# Editing a minibinder against an EthD domain-containing protein

The target is an EthD domain-containing protein from the saccharomyceta fungi, and the sequence shown may be just one domain of it.

Target sequence: MSFNLLILYACHDDAKFDMQYYLHVHMPLVERYWRPAGLLGWKVIEFGAHHQSGDYAGCPPPRIANLMTWEDEESYCAASKGPGASEICADAMTFSNRKPIFITGTTVDMG

The site includes two helical stretches of the target, around Tyr21 and from Ala85 to Phe95, and the loop around Asn97. The binder has 83 residues and three helices.

Starting design: MRISQEELERLTRLHASGSPKDREELADVQAELIERNYPDHDFDSGLWSRQFHFGMSDEEVEAFAAPIKRRLAERRARRAAAQ

Backbone model:
């Protein structure tokens, strides 16, 4: 069963996110360490501007998500504590001025 | 906010390097980008720097972040003095 990390960025009114850095610098860094460690793939989603217009009272909506899929939970947990993880985490301050939200879960089914 | 193709290639190469010299250069470029993109954001508030993705110690993450934060602070001090 595949295991997922869903990362949500830009969850605040003043959030800024550098998509070019993320896609072309950060993700290659992530892939260098995490592809060999069980990362199967990832999908970056940019939500529309009207999504951010405040339909979520008390819970600011994200503008960017990245769904990262892993071989299994064990692979994900080992990678998160393994080589490169601290560098990957610290790199986030370069492309995001706000903390991301991390949500994990197992794939139940696929369409 | 905008990164040239040359900057992207430079950053990718610097991230792939293991040399201490290239890590110093990487931190300098990252600090420049942060100052350019987020001139007023305070990354030393503690809240952001301590909100780790599970599993990692504060010390391990800080070892990579501290050189960036140091250079950012220096750049901001120079900007304030220059007016």
């Amino acid at each position: 069963m595949s295991f997922n990390l869903l990362i949500l960025y830009a969850c605040h009114d003043d959030a800024k996110f550098d998509m070019q850095y993320y896609l072309h610098v950060h993700m290659p860094l992530v892939e260098r360490y995490w592809r060999p460690a069980g990362l199967l793939g990832w999908k970056v989603i940019e939500f529309g501007a009207h999504h951010q217009s405040g339909d979520y009272a008390g819970c600011p909506p994200p503008r960017i998500a990245n769904l990262m899929t892993w071989e299994d939970e064990e692979s994900y947990c080992a990678a998160s504590k393994g080589p490169g993880a601290s560098e990957i985490c610290a790199d986030a301050m370069t492309f995001s001025n706000r903390k991301p939200i991390f949500i994990t879960g197992t794939t139940v089914d696929m369409g | 906010m905008r990164i040239s193709q040359e900057e992207l290639e430079r950053l990718t190469r610097l991230h792939a390097s293991g040399s201490p010299k290239d890590r110093e250069e990487l931190a300098d470029v990252q600090a420049e980008l942060i100052e350019r993109n987020y001139p007023d954001h305070d990354f030393d508030s503690g809240l952001w720097s301590r909100q780790f993705h599970f599993g990692m110690s504060d010390e391990e993450v800080e070892a990579f972040a501290a050189p960036i934060k140091r250079r950012l602070a220096e750049r901001r001090a120079r900007r304030a003095a220059a007016q």

Every structure and binding effect described here is predicted by computer, not measured. Each candidate is made from, and compared with, the template, meaning the best design so far. Edited residues always belong to the binder.

## The helices and the loop facing the target's Asn97

The first candidate puts tryptophan in place of Ala16 and phenylalanine in place of Ile68. Predicted binding is greatly reduced. In the template, Ala16 grazes the target's Arg32 and Ile68 rests on its Met93. Crowding is conceivable, but the candidate has no reliable bound structure to show it.

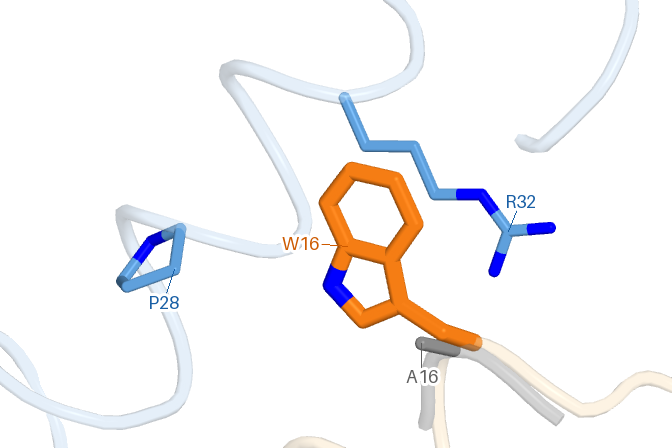
Tryptophan in place of Ala16 near the target's Pro28 and Arg32, with the old side chain gray, the new one orange and target residues blue. The close-ups each come from a single predicted structure, whose polar contacts are dashed; the description keeps to bonds found in a majority of the models.

With arginine in place of Leu33 and methionine in place of Phe52, predicted binding is essentially unchanged. Arginine gains a salt bridge to the target's Asp18 but leaves its Thr94, while methionine loses the contact with its Cys89. Three hydrogen bonds disappear elsewhere, so gains and losses may cancel.

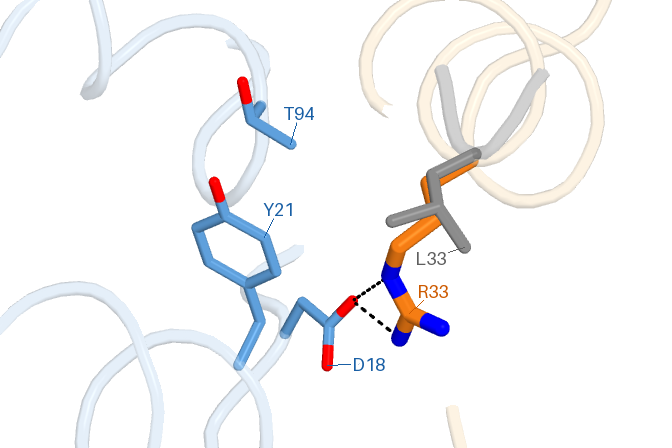
Arginine in place of Leu33, with the target's Asp18, Tyr21 and Thr94.

Phenylalanine in place of Leu8 and glutamine in place of Asn37 make the candidate less likely to bind, by the model. Both reach further, the ring adding the target's Gln20 and Val25, and glutamine its Thr94 backbone. Losses elsewhere, including binder Ile68's contact with target Met93, may outweigh these additions.

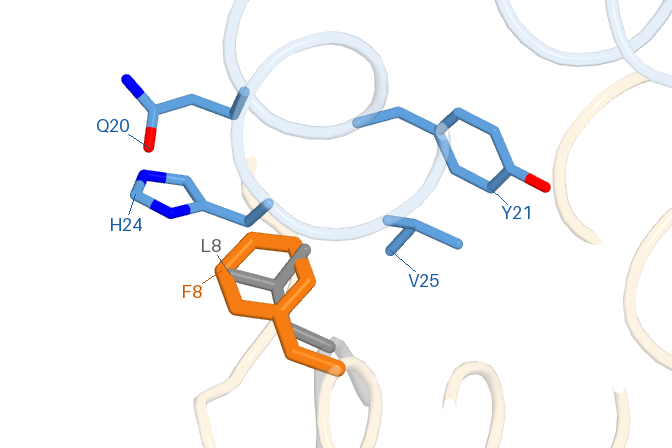
Phenylalanine in place of Leu8, with the target's Gln20, Tyr21, His24 and Val25.

Next come alanine in place of Tyr38, methionine in place of His41 and isoleucine in place of His53. Predicted binding is reduced. Tyrosine's broad packing goes, as do the hydrogen bonds from positions 38 and 41 to the target's backbone at Phe95 through Asn97. Isoleucine's new contact with target Phe102 apparently cannot compensate.

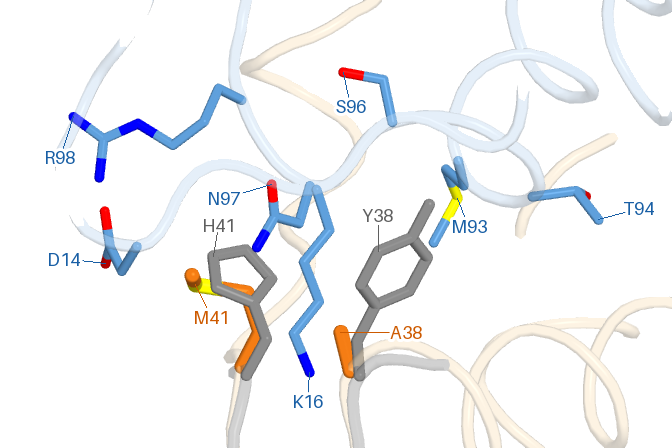
Alanine in place of Tyr38 and methionine in place of His41, near the target's Lys16 and Asn97.

A candidate with asparagine in place of Leu8, valine in place of Tyr38 and leucine in place of His53 is much less likely to bind, by the model. The edits replace side chains lying against the target's His24 and Asn97 loop, but without a dependable pose the cause stays open.

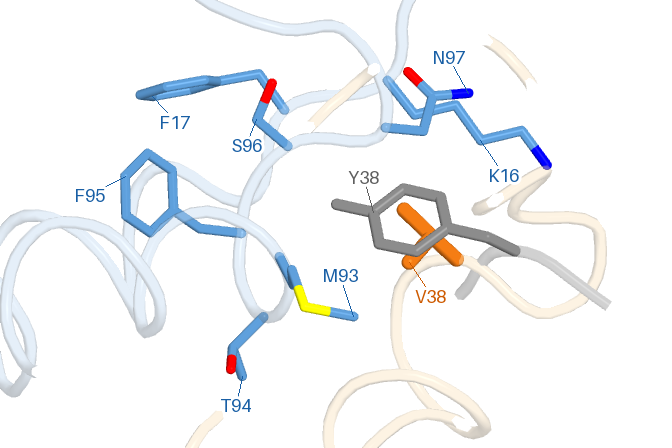
Valine in place of Tyr38, near the target's Lys16, Phe95 and Asn97.

Serine in place of Tyr38 and phenylalanine in place of Trp48 leave predicted binding about unchanged. Serine only brushes the target's Lys16 and Asn97. Phenylalanine keeps the target's Ala92 and Met93, trading its Arg98 and Lys99 for Cys89. Binder His41 now reaches target Asp14 and Lys16, perhaps helping to cover for the missing tyrosine.

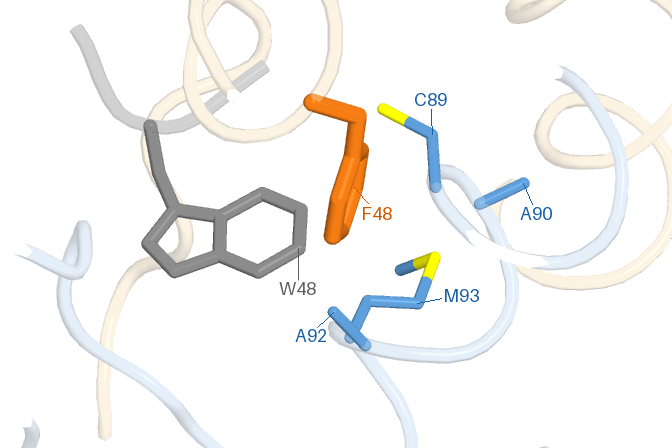
Phenylalanine in place of Trp48 near the target's Cys89, Ala92 and Met93, with the old binder overlaid on the new pose.

With arginine in place of Leu8 and phenylalanine in place of Tyr38, predicted binding is improved. Arginine lies against the target's Val25 as well as His24. Phenylalanine gives up tyrosine's hydrogen bonds, keeps its packing and adds target Thr94, suggesting that the hydroxyl is dispensable. Either edit could be responsible, and both enter the template.

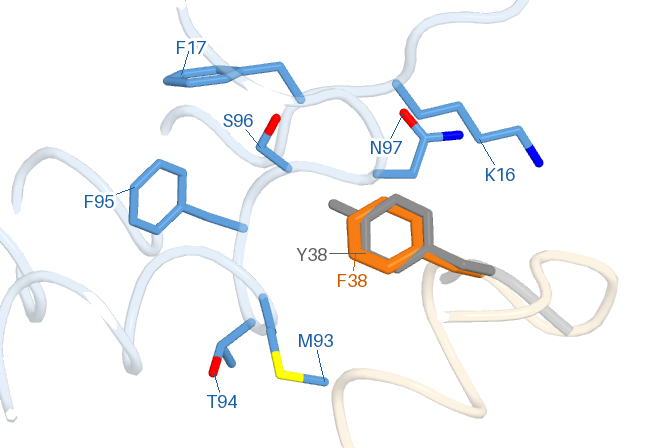
Phenylalanine in place of Tyr38, with the target's Lys16 and Thr94 through Asn97.

## Around the target's Tyr21, Asp91 and Met93

Tryptophan in place of Ile34, paired with leucine in place of Phe52, sharply reduces predicted binding. In this template, Ile34 sits against the target's Met93 and Thr94, and Phe52 against its Cys89, Ala92, Pro100 and Phe102. One spot may be overfilled and the other underfilled, though no trustworthy complex emerges to check.

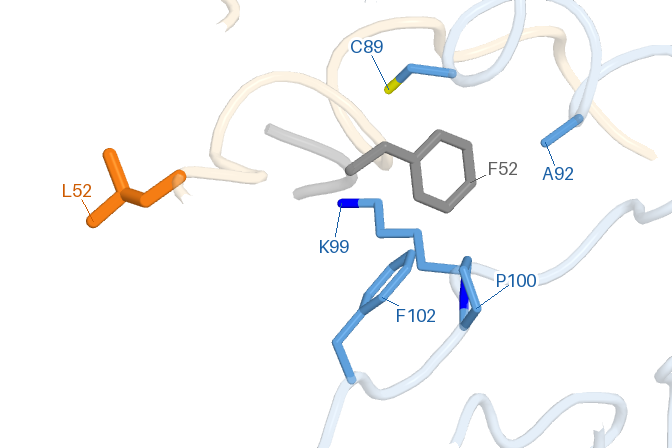
Leucine in place of Phe52, overlaid on the earlier design's pose, near the target's Cys89, Pro100 and Phe102.

The next candidate has serine in place of Arg2, valine in place of Thr12 and lysine in place of Arg71. It is more likely to bind, by the model, and becomes the template. Serine skims the target's Gln20, valine skims its His24 and Val25, and lysine makes no lasting contact. Such light contacts do not explain the gain.

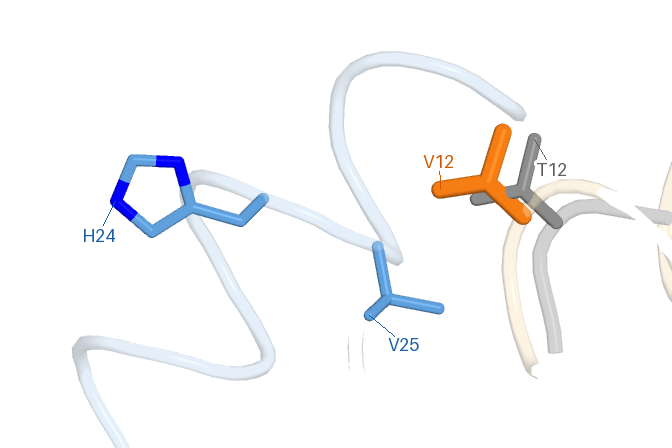
Valine in place of Thr12, beside the target's His24 and Val25.

Glycine in place of Ala16 and valine in place of Asn37 reduce predicted binding. Valine cannot keep asparagine's hydrogen bond to the target's Asp18, and binder His15 loses its bond to target Tyr21. Glycine, like alanine, hardly reaches target Arg32, but it may loosen the first helix.

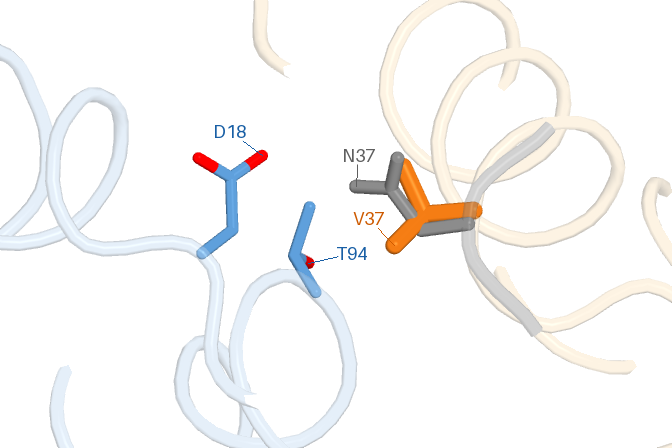
Valine in place of Asn37, with the target's Asp18 and Thr94.

With leucine in place of both Gln30 and Ile34, predicted binding is greatly reduced. Position 34 keeps its partners, the target's Met93 and Thr94. Position 30 gains packing against target Tyr21 but loses its hydrogen bond to target Asp91, plausibly leaving that charge next to a nonpolar group.

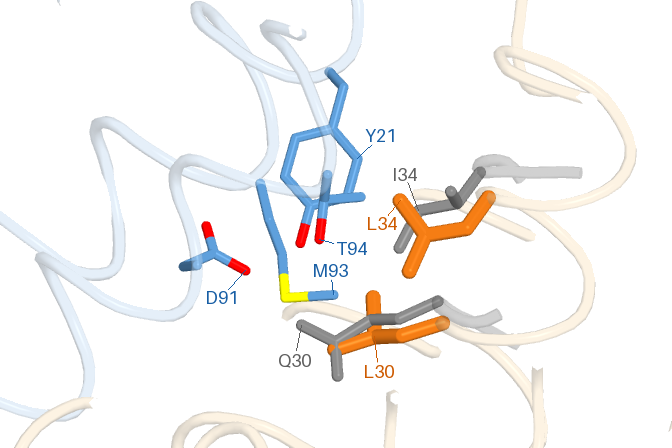
Leucine in place of Gln30 and Ile34, with the target's Tyr21, Asp91, Met93 and Thr94.

Lysine in place of Leu11 and isoleucine in place of Leu47 make the candidate far less likely to bind, by the model. Lysine retains leucine's contacts with the target's Tyr21 and Val25, adding a hydrogen bond to Tyr21 and a salt bridge to Asp91. However, binder His15 loses its own bond to that tyrosine, and burying a charge may cost more than pairing repays. Position 47 loses only a faint contact with target Lys99.

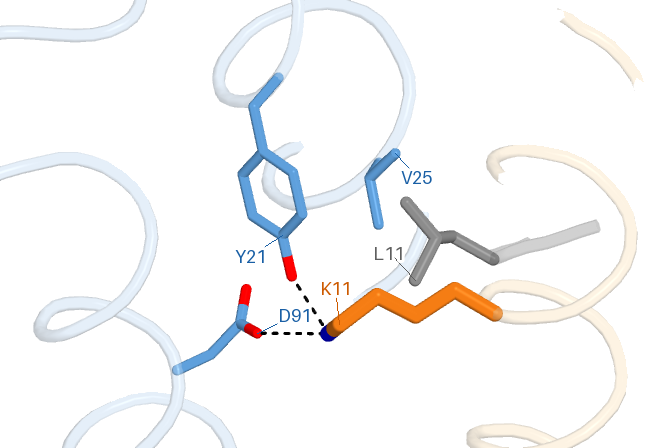
Lysine in place of Leu11, with the target's Tyr21, Val25 and Asp91.

Another candidate combines glutamate in place of Gln30, leucine in place of Ile34 and phenylalanine in place of His41. Predicted binding is strongly reduced, and no pose is convincing. Judging from the template, glutamate could repel the target's Asp91, while phenylalanine cannot reproduce histidine's hydrogen bond to the target's Asn97 backbone.

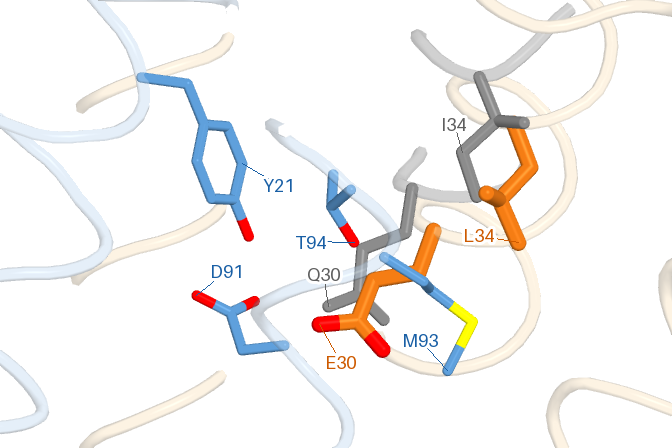
Glutamate in place of Gln30 and leucine in place of Ile34, near the target's Asp91 and Met93.

## Along the target's helix from Ala85 to Phe95

Methionine in place of Arg8 and phenylalanine in place of Met56 leave predicted binding much the same. Methionine adds the target's Gln20 and Val25 to the existing His24 contact, while the ring keeps target Ala85 but loses Ser86. The two shifts may offset each other.

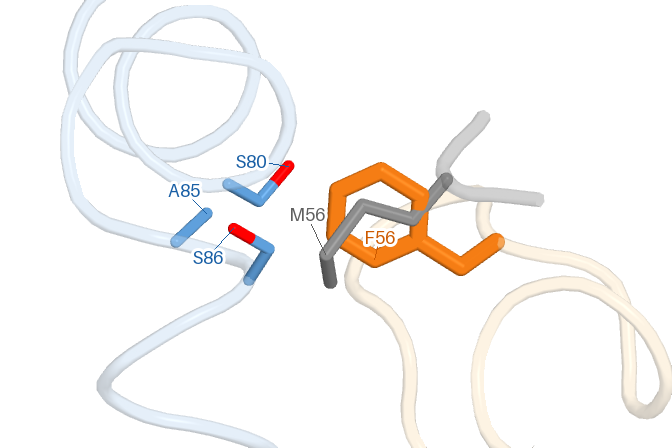
Phenylalanine in place of Met56, with the target's Ser80, Ala85 and Ser86.

With tryptophan in place of both Ala16 and Phe43, and lysine in place of Phe64, predicted binding is effectively unchanged. Positions 43 and 64 keep their partners, and Trp16 engages the target's Arg32. Its tolerance here hints that the first candidate suffered from the edit at Ile68, although the templates differ.

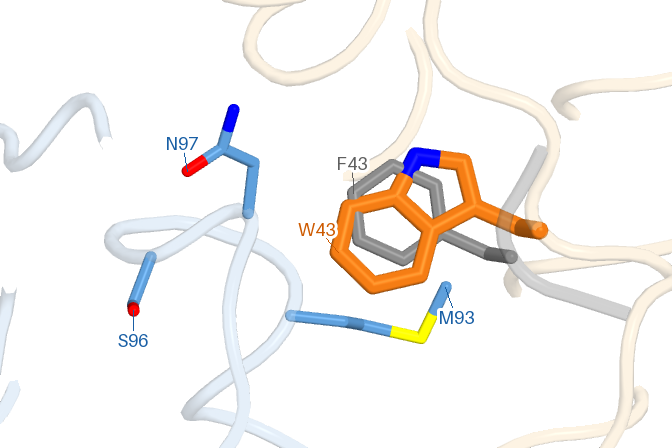
Tryptophan in place of Phe43, with the target's Met93, Ser96 and Asn97.

Arginine in place of Gln30 and threonine in place of Phe43 greatly reduce predicted binding. Arginine forms salt bridges with the target's Glu87 and Asp91, but binder His15 loses its bond to that aspartate. Threonine gives up nearly all the ring's packing against target Met93 and Asn97. Either loss could matter.

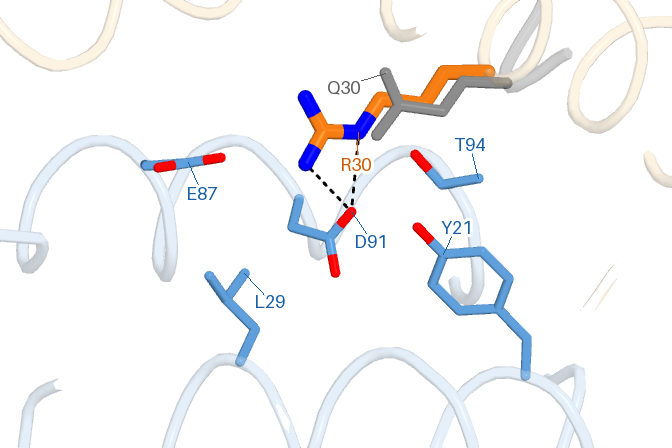
Arginine in place of Gln30, near the target's Tyr21, Glu87 and Asp91.

Alanine in place of Ser49 and leucine in place of Met56 improve predicted binding, and both join the template. Alanine, like serine, only grazes the target's Cys89. Leucine keeps the target's Ala85 and Ser86 and adds its Lys81. The branched side chain may fit this edge better, though neither edit is tested alone.

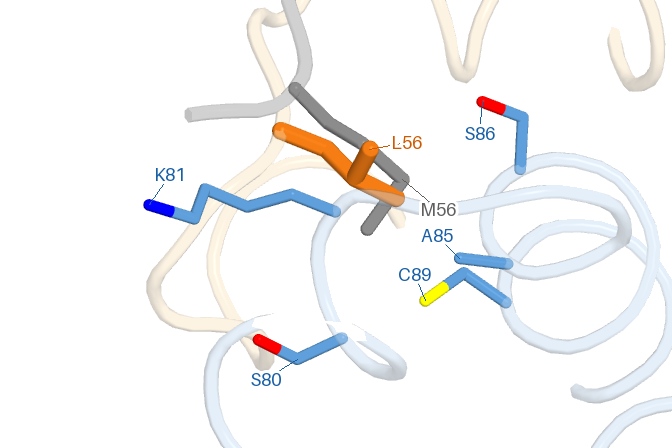
Leucine in place of Met56, near the target's Lys81, Ala85 and Ser86.

Given alanine in place of Arg23 and serine in place of Phe43, the candidate is less likely to bind, by the model. Alanine removes a salt bridge to the target's Glu87, while serine loses target Asn97 and scarcely reaches Met93. This again suggests, without isolating it, a preference for a ring at position 43.

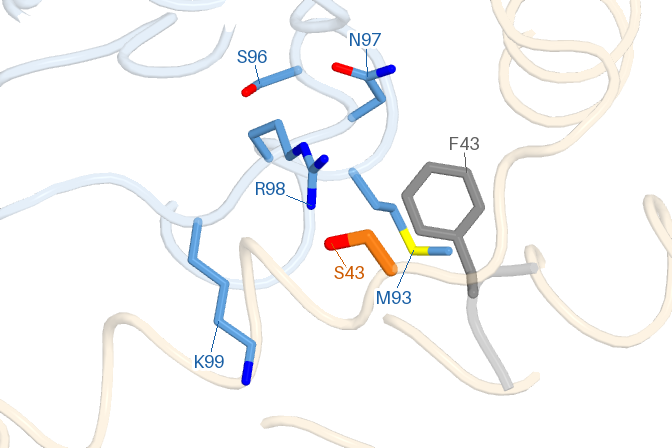
Serine in place of Phe43, near the target's Met93 and Asn97.

With arginine in place of both His15 and Gln30, and glutamine in place of Phe52, predicted binding is severely reduced. Position 15 exchanges hydrogen bonds to the target's Tyr21, Glu87 and Asp91 for one to its Val25 backbone. Glutamine loses most of the ring's nonpolar packing. Arg30 pairs with both target acids, but that seems insufficient.

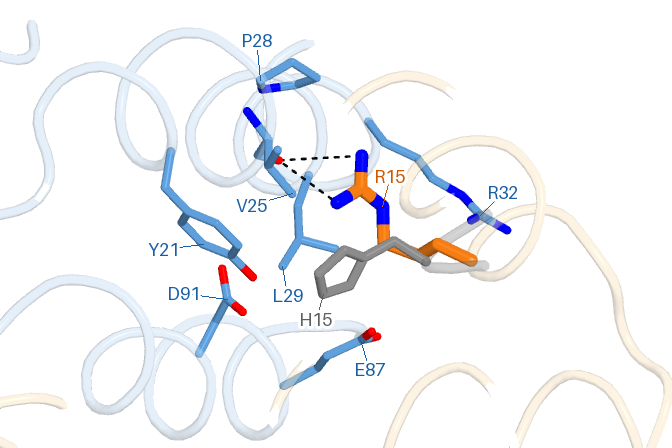
Arginine in place of His15, near the target's Tyr21, Val25, Glu87 and Asp91.

## The whole interface

The best design is the template that gained Ala49 and Leu56, and it also carries Ser2, Arg8, Val12, Phe38 and Lys71. Its predicted binding is greatly improved over the start, and its interface is modelled with confidence.

Final design: MSISQEERERLVRLHASGSPKDREELADVQAELIERNFPDHDFDSGLWARQFHFGLSDEEVEAFAAPIKRKLAERRARRAAAQ

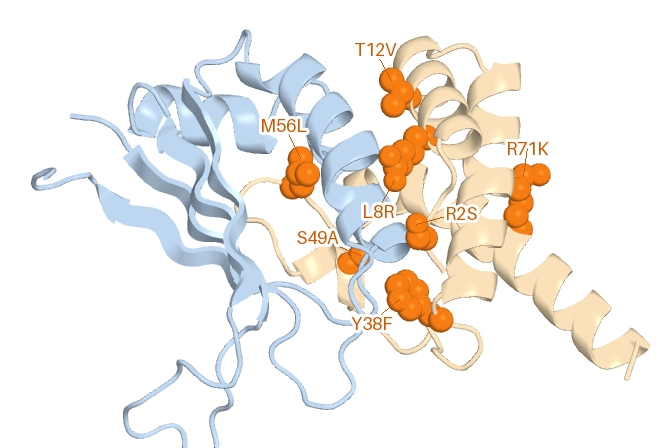
The final complex, with the target pale blue, the binder pale orange and side chains that differ from the start as orange spheres.

Because the edits come in groups, preferences at single positions are inferences. The predictions favor a polar center, with binder His15 and Gln30 hydrogen bonding to the target's Asp91, flanked by Arg23 at target Glu87 and Asn37 at target Asp18.

Around it they favor nonpolar packing: binder Leu11 against target Tyr21, Ile34 and Ile68 against target Met93, and Leu56 near target Ala85. Aromatic rings at binder positions 38, 43, 48 and 52 cover the target from Cys89 to Phe102, though some combinations tolerate losing the ring at 38 or 52.

The predictions disfavor candidates with a charge at binder position 11, 15 or 30, a nonpolar residue at 30 or 37, a bulky ring at 34 or 68, or a small polar residue at 43. On this target, they favor preserving the existing hydrogen bonds and packing over adding salt bridges.